# Nanobody mutants against a cullin neddylation domain-containing protein

The target was a cullin neddylation domain-containing protein from *Anisakis simplex*.

Target sequence: MQNGKEQNRGRINLIGRLQLSTEPSHQAEHDDIIALRVFRIQEAIVKVMKVRKKCQSAQLQTELIELLKHMFQPSRKLIKEQIEWLIENRFIARDPSDFNTFLYVS

Starting nanobody, numbered sequentially along the chain: QVQLQESGGGLVQAGSSLRLACAATGSLFGIVSMGWYRQAPGKQRGMVAIILYFGTTSYADSVKGRFTISRDNAKNTVYLQMNSLKPEDTATYYCHASKLNPASYDSLYSQYWGQGTQVTVSS

Predicted starting complex, target first:
Amino acid sequence: MQNGKEQNRGRINLIGRLQLSTEPSHQAEHDDIIALRVFRIQEAIVKVMKVRKKCQSAQLQTELIELLKHMFQPSRKLIKEQIEWLIENRFIARDPSDFNTFLYVS
Amino acid sequence: QVQLQESGGGLVQAGSSLRLACAATGSLFGIVSMGWYRQAPGKQRGMVAIILYFGTTSYADSVKGRFTISRDNAKNTVYLQMNSLKPEDTATYYCHASKLNPASYDSLYSQYWGQGTQVTVSS
């Protein structure tokens, strides 16, 4: 089921490992890592926006990458997805006059 | 995978307070938010309050200053303290959780709902 689909972890697990490296326990670890990364990204976005109140998308992306690089390299796509999620849940809003600018909702 | 159990609803007079509780059980890792929504007869379900995993909260404008959401992580329970209740607050209140679902190709998040608890505020 997960054969060949765990490419970011599966490559390491396939080298020098038995078939057991593709077991459900490795899938659960992969899912846990994704969840922890999402938690860190959401927390970072809220912390940066709480301080700045107003921030352009490109600036926010750059700051988040710098803040998080010591833990992992966050993808710009994943950051954008979490920004959109926070907007949907009313933690952040887009500036009505400039959709590339975000506002903190408090 | 996630079960939400609400309690604390009831019939109260305007100006009174109530405290709702929602206990979460099951597979709880990955829950990014919990919150409360409400639905009055003939109306759509609307957000009341949300709390993120790390404690940041958001409220609907109609309840700001009167309602407070809080969380007890040791009990996996969220609370909604409702003060200065008005007849307009009458609704079924639903607990909600959003959980990361990385295995899903269609959506990163799964949504879970409680059964609802009735809050009725008489004038």

All structures and binding outcomes here were predicted by computer, not measured.

## The binding loops and the target's helices

The first mutant had serine in place of Phe29 in CDR1, and histidine in place of Tyr53 and isoleucine in place of Thr56 in CDR2. It was expected to be a weaker binder than the starting nanobody, which remained the working design. Phe29 had rested against the target's Asp32, Ala35 and Leu36, whereas the small serine found no lasting partner. His53 still met the target's Phe39, and Ile56 its Val46 and Phe91. The binder shifted, and the lost CDR1 packing was a plausible cause of the decline.

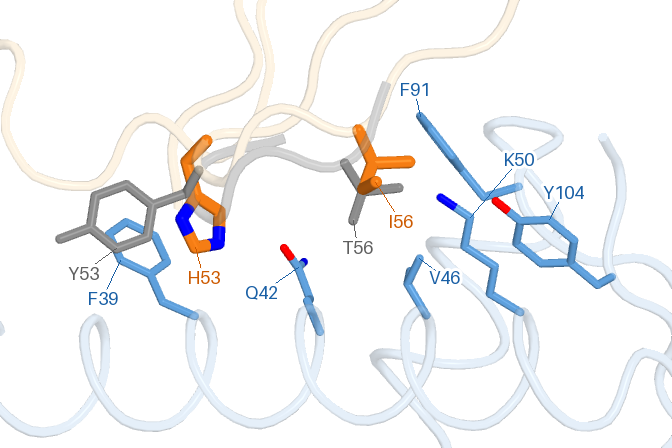
Isoleucine in place of Thr56 and histidine in place of Tyr53 near the target's Phe39, Val46 and Phe91, with old side chains gray, new ones orange and target residues blue. Dashes in these pictures mark polar contacts in a single prediction; the text counts only contacts that most of the models share.

Leucine in place of Phe54 in CDR2, with valine in place of Leu100 in CDR3, left predicted binding about the same. Phe54 had spanned the target's Gln42, Glu43 and Val46, while leucine reached only Glu43. Val100 kept the target's Ala35 and Val38 but lost Phe39. These smaller hydrophobic side chains seemed tolerable, but were not kept.

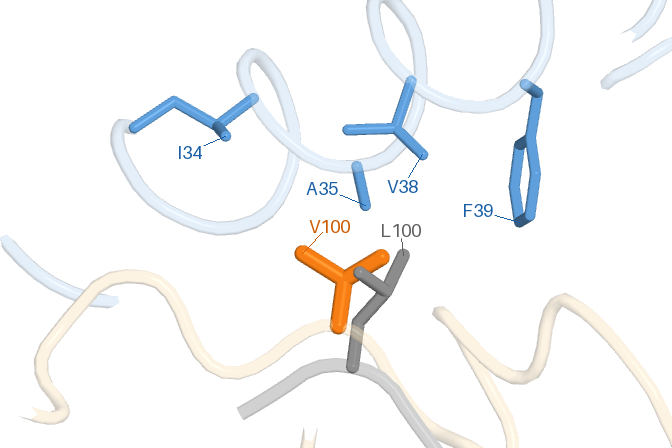
Valine in place of Leu100, with the target's Ala35, Val38 and Phe39.

Serine in place of both Gly30 (CDR1) and Ile50 (CDR2), with leucine in place of Phe54, gave a large predicted loss. Ile50 had lain against the target's Asn89 and Phe91, but serine only grazed Phe91. Ser30 stayed peripheral, and Leu54 again met only the target's Glu43. The binder moved, and its Phe29 left the target's Leu36. Since Leu54 had been tolerated before, suspicion fell on the serines, especially the one that removed hydrophobic bulk beside Phe91.

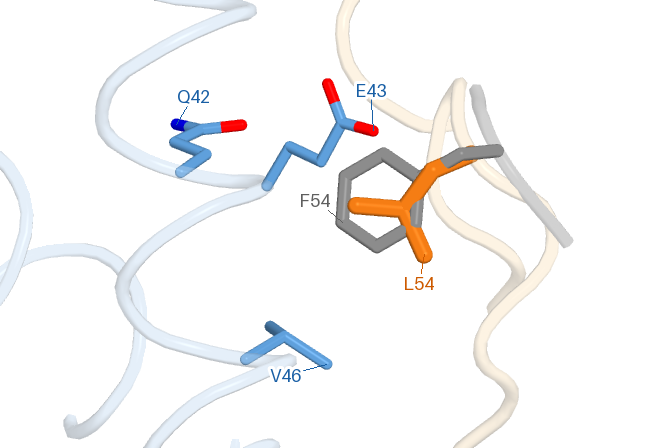
Leucine in place of Phe54 near the target's Gln42, Glu43 and Val46, with the old binder laid onto the new pose.

Serine in place of Gly30, with histidine in place of Phe54, was predicted to diminish binding. Ser30 brushed the target's Ala35 and Phe39, little more than glycine had done. His54 retained the target's Glu43 and Val46 but lost Gln42. A more polar ring may have suited this surface less well, though the serine could also have contributed.

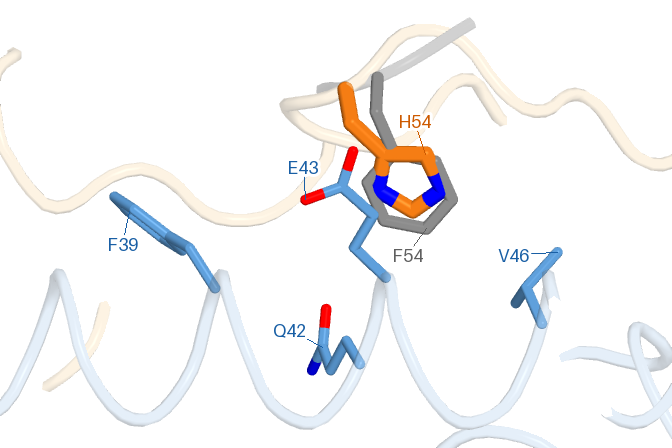
Histidine in place of Phe54, with the target's Phe39, Gln42, Glu43 and Val46.

The next mutant combined serine in place of Phe54 with two CDR3 mutations, tyrosine in place of Ser98 and asparagine in place of Ala103. It was expected to be a much weaker binder. Tyr98 gained packing against the target's Trp85 and Asn103 a hydrogen bond to its Gln27, but Ser54 scarcely reached its Glu43. The binder was displaced, and its Tyr109 lost a hydrogen bond to the target's Gln42. The new contacts apparently could not offset these losses.

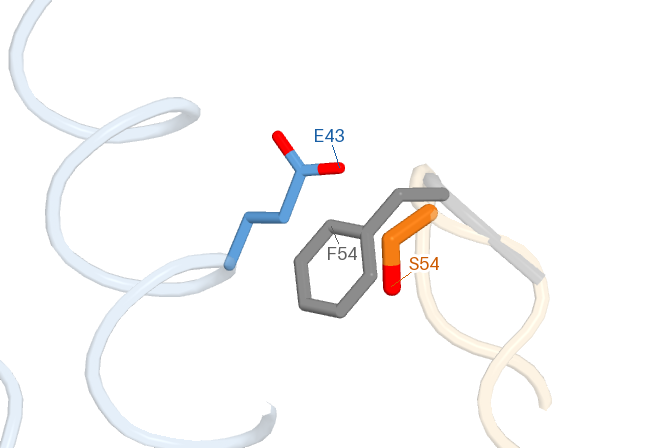
Serine in place of Phe54 beside the target's Glu43, with the old binder laid onto the new pose.

## Around the target's Phe91 and Trp85

Leucine in place of Ile50, alone, brought a predicted gain, and this mutant became the working design. Both side chains met the target's Asn89 and Phe91, so the contacts did not explain the difference. Leucine branches farther from the backbone and may have fitted the aromatic ring more comfortably.

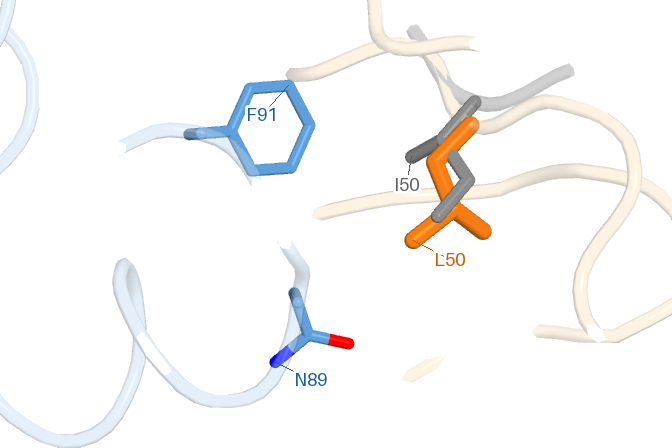
Leucine in place of Ile50, with the target's Asn89 and Phe91.

Alanine in place of Val32 in CDR1, with isoleucine in place of both Leu50 and Thr56, was predicted to boost binding and became the working design. Ala32 kept the target's Phe39 and Trp85 but gave up Gln42. The restored Ile50 had the same partners as leucine, while Ile56 added the target's Glu43 to Val46 and Phe91.

The binder also settled differently. Its Tyr53 reached the target's Leu36, and its Phe54 traded Gln42 for Phe39 and Arg40, while its Phe29 left Phe39 and framework Met47 left Arg90. A smaller residue at position 32 may have allowed this, but no mutation could be credited alone.

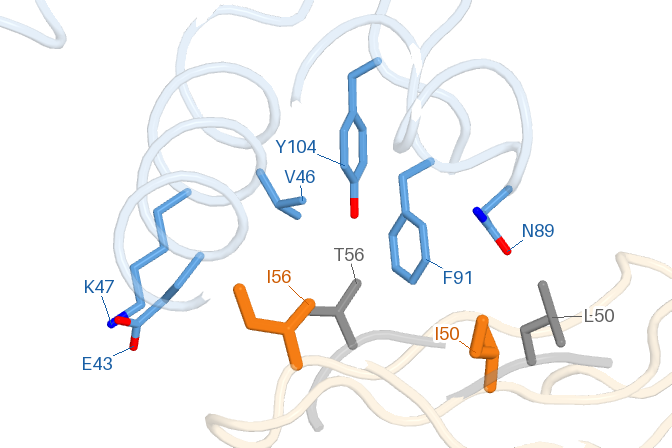
Isoleucine in place of Thr56 and Leu50, with the target's Glu43, Val46, Asn89 and Phe91.

With asparagine in place of Ser58 in CDR2, predicted binding held steady, and serine stayed. Asparagine kept the contact with the target's Phe91 and added a hydrogen bond to the backbone of its Arg90. Such a bond may gain little when it only replaces one to water.

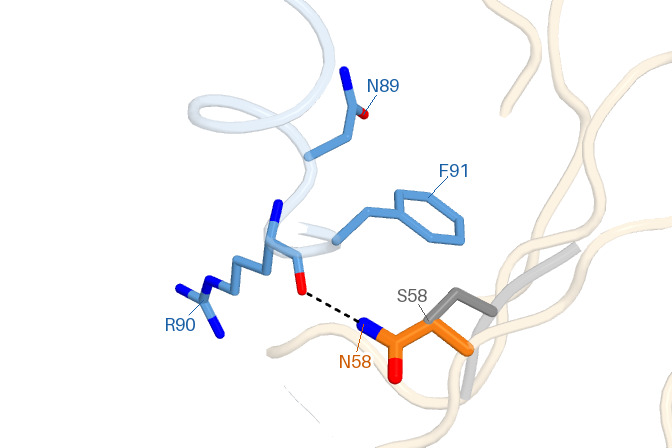
Asparagine in place of Ser58, with the target's Asn89, Arg90 and Phe91.

Leucine in place of Gly30, tryptophan in place of Leu52 (CDR2) and tyrosine in place of Ser58 produced a large predicted loss. No reliable bound arrangement emerged, so the new contacts could not be read. Leu52 had sat against the target's Trp85 and Phe91, Ser58 against Phe91, and Gly30 just within reach of Phe39. All three replacements were bulkier, which suggested crowding.

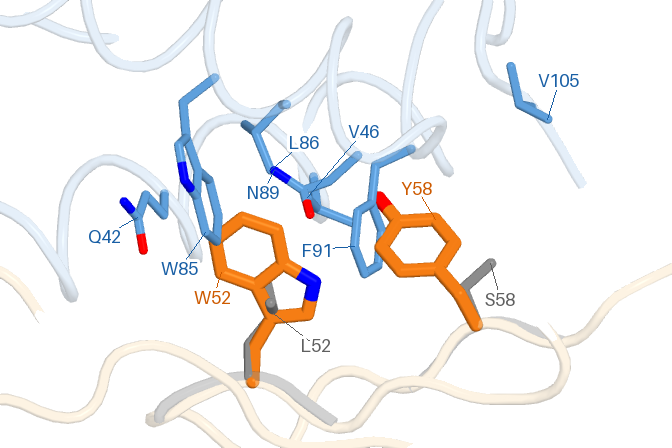
Tryptophan in place of Leu52 and tyrosine in place of Ser58 near the target's Trp85 and Phe91, with the mutant laid onto the earlier design's pose.

## CDR1, CDR3 and the helical face

Isoleucine in place of Phe29, with valine in place of Pro102 in CDR3, was expected to make a stronger binder, and both were carried into the working design. Position 29 moved from the target's Asp32 and Ala35 to Ala28 and Asp31. Val102 kept the target's Asp31 and exchanged Ile34 for Ala35, which the binder's Leu100 released.

Farther along CDR3, Tyr105 now leaned on the target's Lys77 and bonded to it through the backbone, while the backbone of Ser107 hydrogen-bonded to the target's Glu81. Removing the rigid proline may have let the loop reach these partners, though the two mutations were not separated.

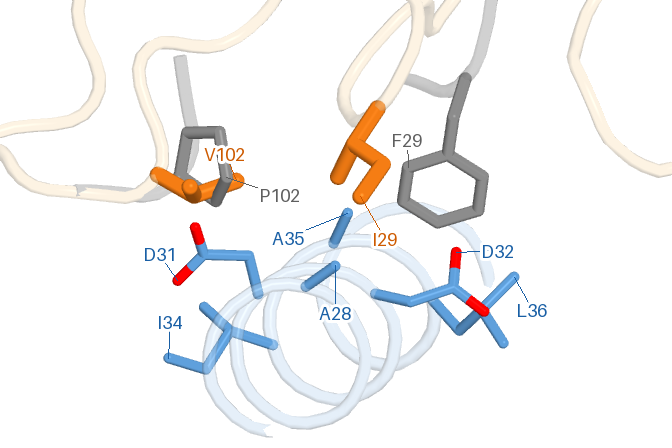
Isoleucine in place of Phe29 and valine in place of Pro102, with the target's Ala28, Asp31, Asp32 and Ala35.

A predicted loss followed from threonine in place of Ser33 (CDR1), asparagine in place of Val102 and histidine in place of Tyr105. Thr33 met the target's Trp85 as serine had. Asn102 lost valine's hold on the target's Asp31 and Ala35, and His105 only skimmed its Lys77 and Glu81. The backbone bonds from binder positions 105 and 107 disappeared, as did the salt bridge from the binder's Asp106 to Lys77. CDR3 appeared to have loosened.

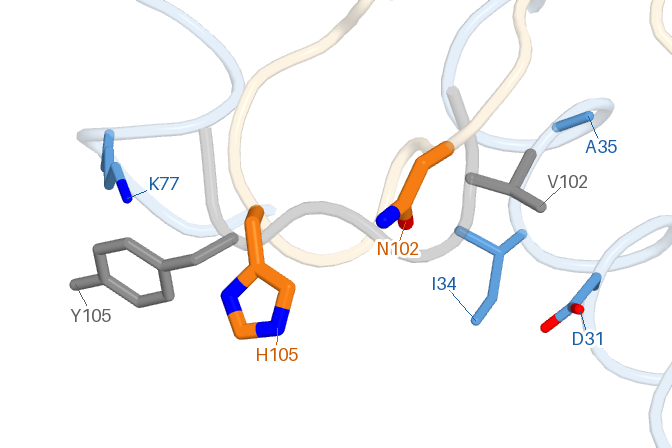
Asparagine in place of Val102 and histidine in place of Tyr105, with the target's Asp31, Ala35 and Lys77.

Valine in place of Ile31 in CDR1, with lysine in place of Phe54, was expected to give a weaker binder. Position 31 remained marginal beside the target's Phe39. Lys54 kept the target's Phe39 and Glu43, but brought a positive charge close to its Arg40, where phenylalanine had packed. Repulsion was a likely contributor. The binder's Ile29 and Tyr105 also lost packing against the target's Ala28 and Lys77, respectively.

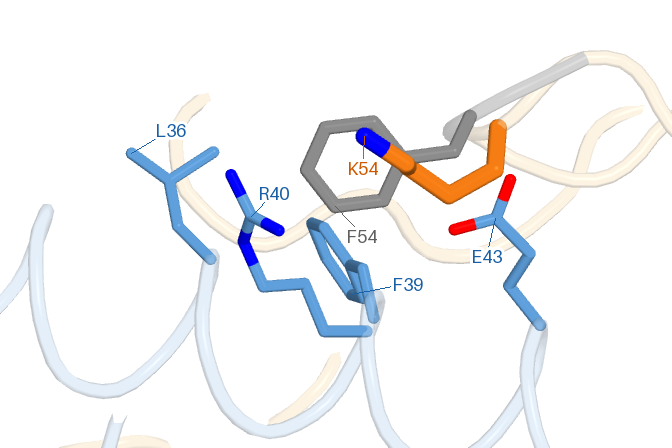
Lysine in place of Phe54, with the target's Phe39, Arg40 and Glu43.

## CDR2 and the neighboring loops

Aspartate in place of Ser58 made no clear difference to predicted binding and was not retained. Like serine, it touched the target's Phe91, and it formed no salt bridge with the nearby Arg90. The position seemed to accept various small polar residues.

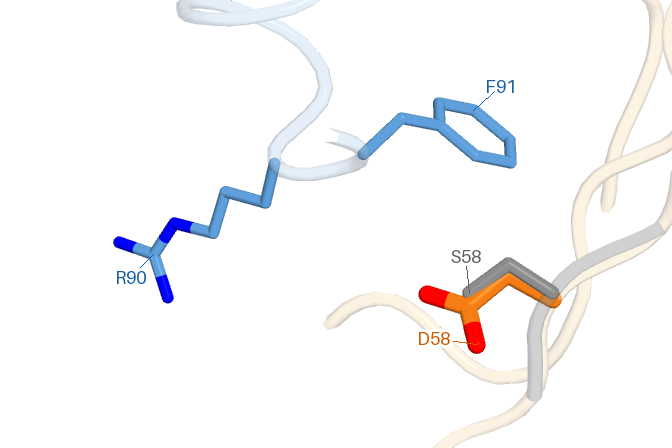
Aspartate in place of Ser58, with the target's Arg90 and Phe91.

Valine in place of Ala32, with asparagine in place of Ser107, was predicted to diminish binding sharply. Val32 had the same target partners as alanine, Phe39 and Trp85. Ser107 had bonded to the target's Glu81 through both backbone and side chain, and to its Gln82, but asparagine kept only a side-chain bond to Glu81. The binder shifted, and its Tyr105 came away from the target's Lys77. Either added bulk at position 32 or the broken polar network could have been responsible.

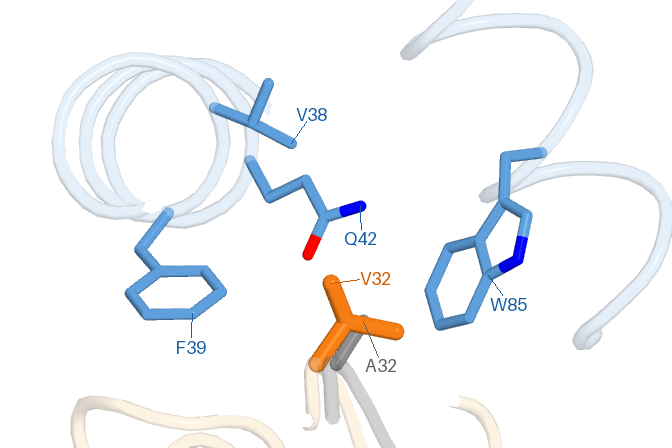
Valine in place of Ala32, with the target's Val38, Phe39, Gln42 and Trp85.

Predicted binding was essentially unchanged by tyrosine in place of Phe54, so phenylalanine stayed. The ring still lay along the target's Phe39, Arg40 and Glu43, and the binder's Ile56 picked up the target's Lys47. The added hydroxyl found no hydrogen-bond partner on the target.

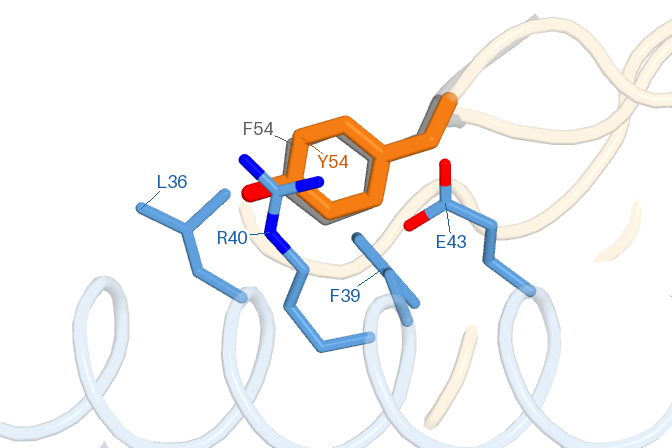
Tyrosine in place of Phe54, with the target's Leu36, Phe39, Arg40 and Glu43.

Glycine in place of Tyr105 gave neither a predicted gain nor a loss, and was not adopted. The ring's packing against the target's Lys77 vanished, but the backbone hydrogen bond survived. The ring therefore looked dispensable, suggesting that the earlier His105 mutant had suffered from more than the loss of tyrosine.

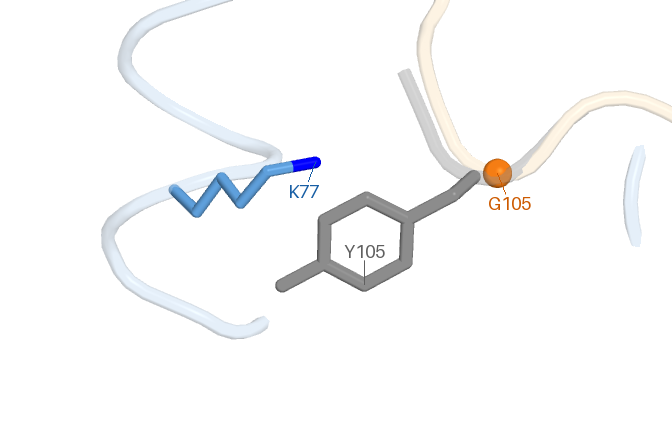
Glycine in place of Tyr105, beside the target's Lys77.

Tyrosine in place of Leu52 and tryptophan in place of Tyr53 came with a large predicted loss. Tyr52 kept the target's Trp85 and Phe91 and added a hydrogen bond to its Asn89, while Trp53 kept Phe39 and swapped Leu36 for Glu43. However, the binder was repositioned: its Ile29 left the target's Ala28 and Asp31, and its Ala32 left Trp85. The larger rings may have pushed CDR1 out of place.

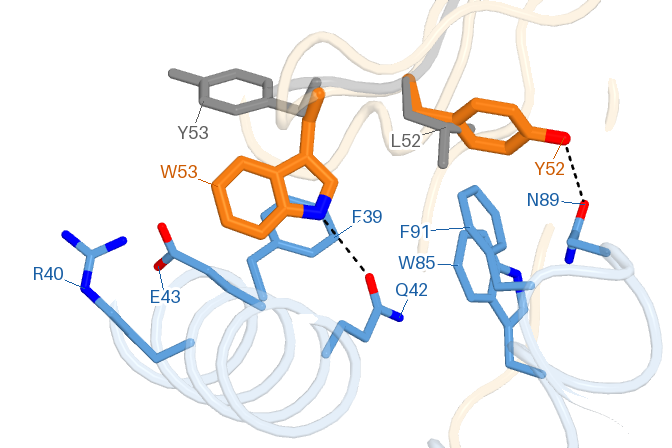
Tyrosine in place of Leu52 and tryptophan in place of Tyr53 near the target's Phe39, Glu43, Trp85 and Phe91, with the old binder laid onto the new pose.

Leucine in place of Ile31, with methionine in place of Leu52, was expected to bind about as well as the working design, which stood. Leu31 stayed at the fringe of the target's Phe39. Met52 extended beyond the target's Trp85 and Phe91 to Gln42, Val46 and Leu86, and the binder's Ser98 gained a hydrogen bond to Trp85. A flexible chain evidently fitted here, though its wider reach brought no predicted benefit.

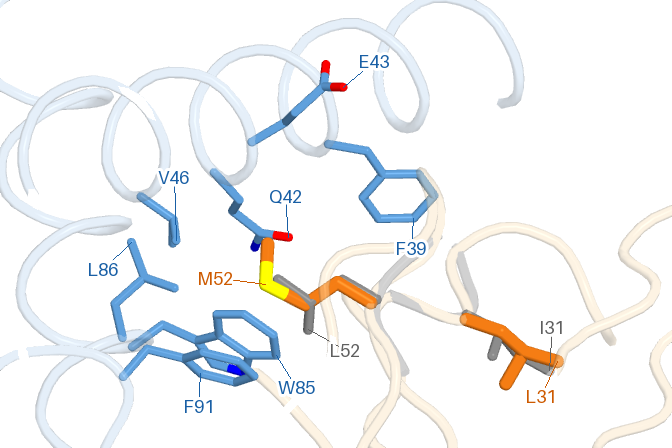
Methionine in place of Leu52 and leucine in place of Ile31, with the target's Phe39, Val46, Trp85, Leu86 and Phe91.

## The whole interface

The best design had isoleucine in place of Phe29, alanine in place of Val32, isoleucine in place of Thr56 and valine in place of Pro102. It was expected to be a much stronger binder than the starting nanobody, and its interface was modelled with confidence.

Final sequence: QVQLQESGGGLVQAGSSLRLACAATGSLIGIASMGWYRQAPGKQRGMVAIILYFGITSYADSVKGRFTISRDNAKNTVYLQMNSLKPEDTATYYCHASKLNVASYDSLYSQYWGQGTQVTVSS

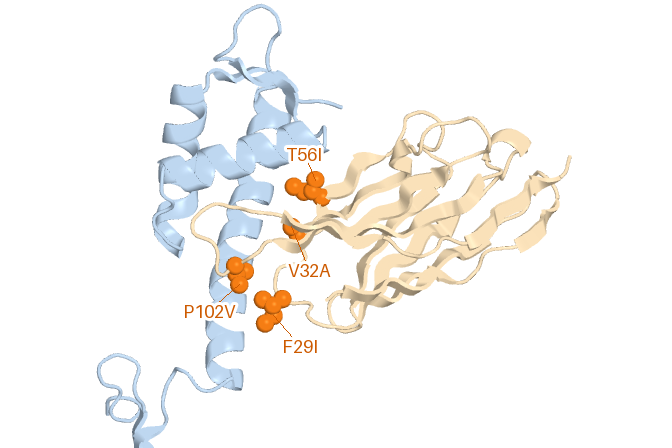
The final complex, with the target pale blue, the binder pale orange and side chains that differ from the start as orange spheres.

The predictions favored modestly sized hydrophobic side chains around the target's Phe39, Val46, Trp85 and Phe91. On the binder, that meant alanine at 32, leucine or isoleucine at 50, leucine or methionine at 52, and isoleucine at 56. Tyr53 covered the target's Leu36 and Phe39, and phenylalanine or tyrosine at 54 lay along its Phe39, Arg40 and Glu43. Aliphatic residues at 29 and 102 suited the target's helix around Ala28, Asp31 and Ala35.

They also favored a CDR3 able to make polar contacts: the backbone at 105 and the side chain of Asp106 to the target's Lys77, Ser107 to its Glu81 and Gln82, and Tyr109 to its Gln42 and Gln82. There was latitude in the side chain at 105 and among small polar residues at 58.

The predictions disfavored mutants with aromatic rings at 52, serine at 29, 50 or 54, histidine or lysine at 54, or asparagine at 102 or 107, although each of these came with other mutations. Extra contacts alone did not improve predicted binding, and the large predicted losses all came with a displaced or uncertain binding position.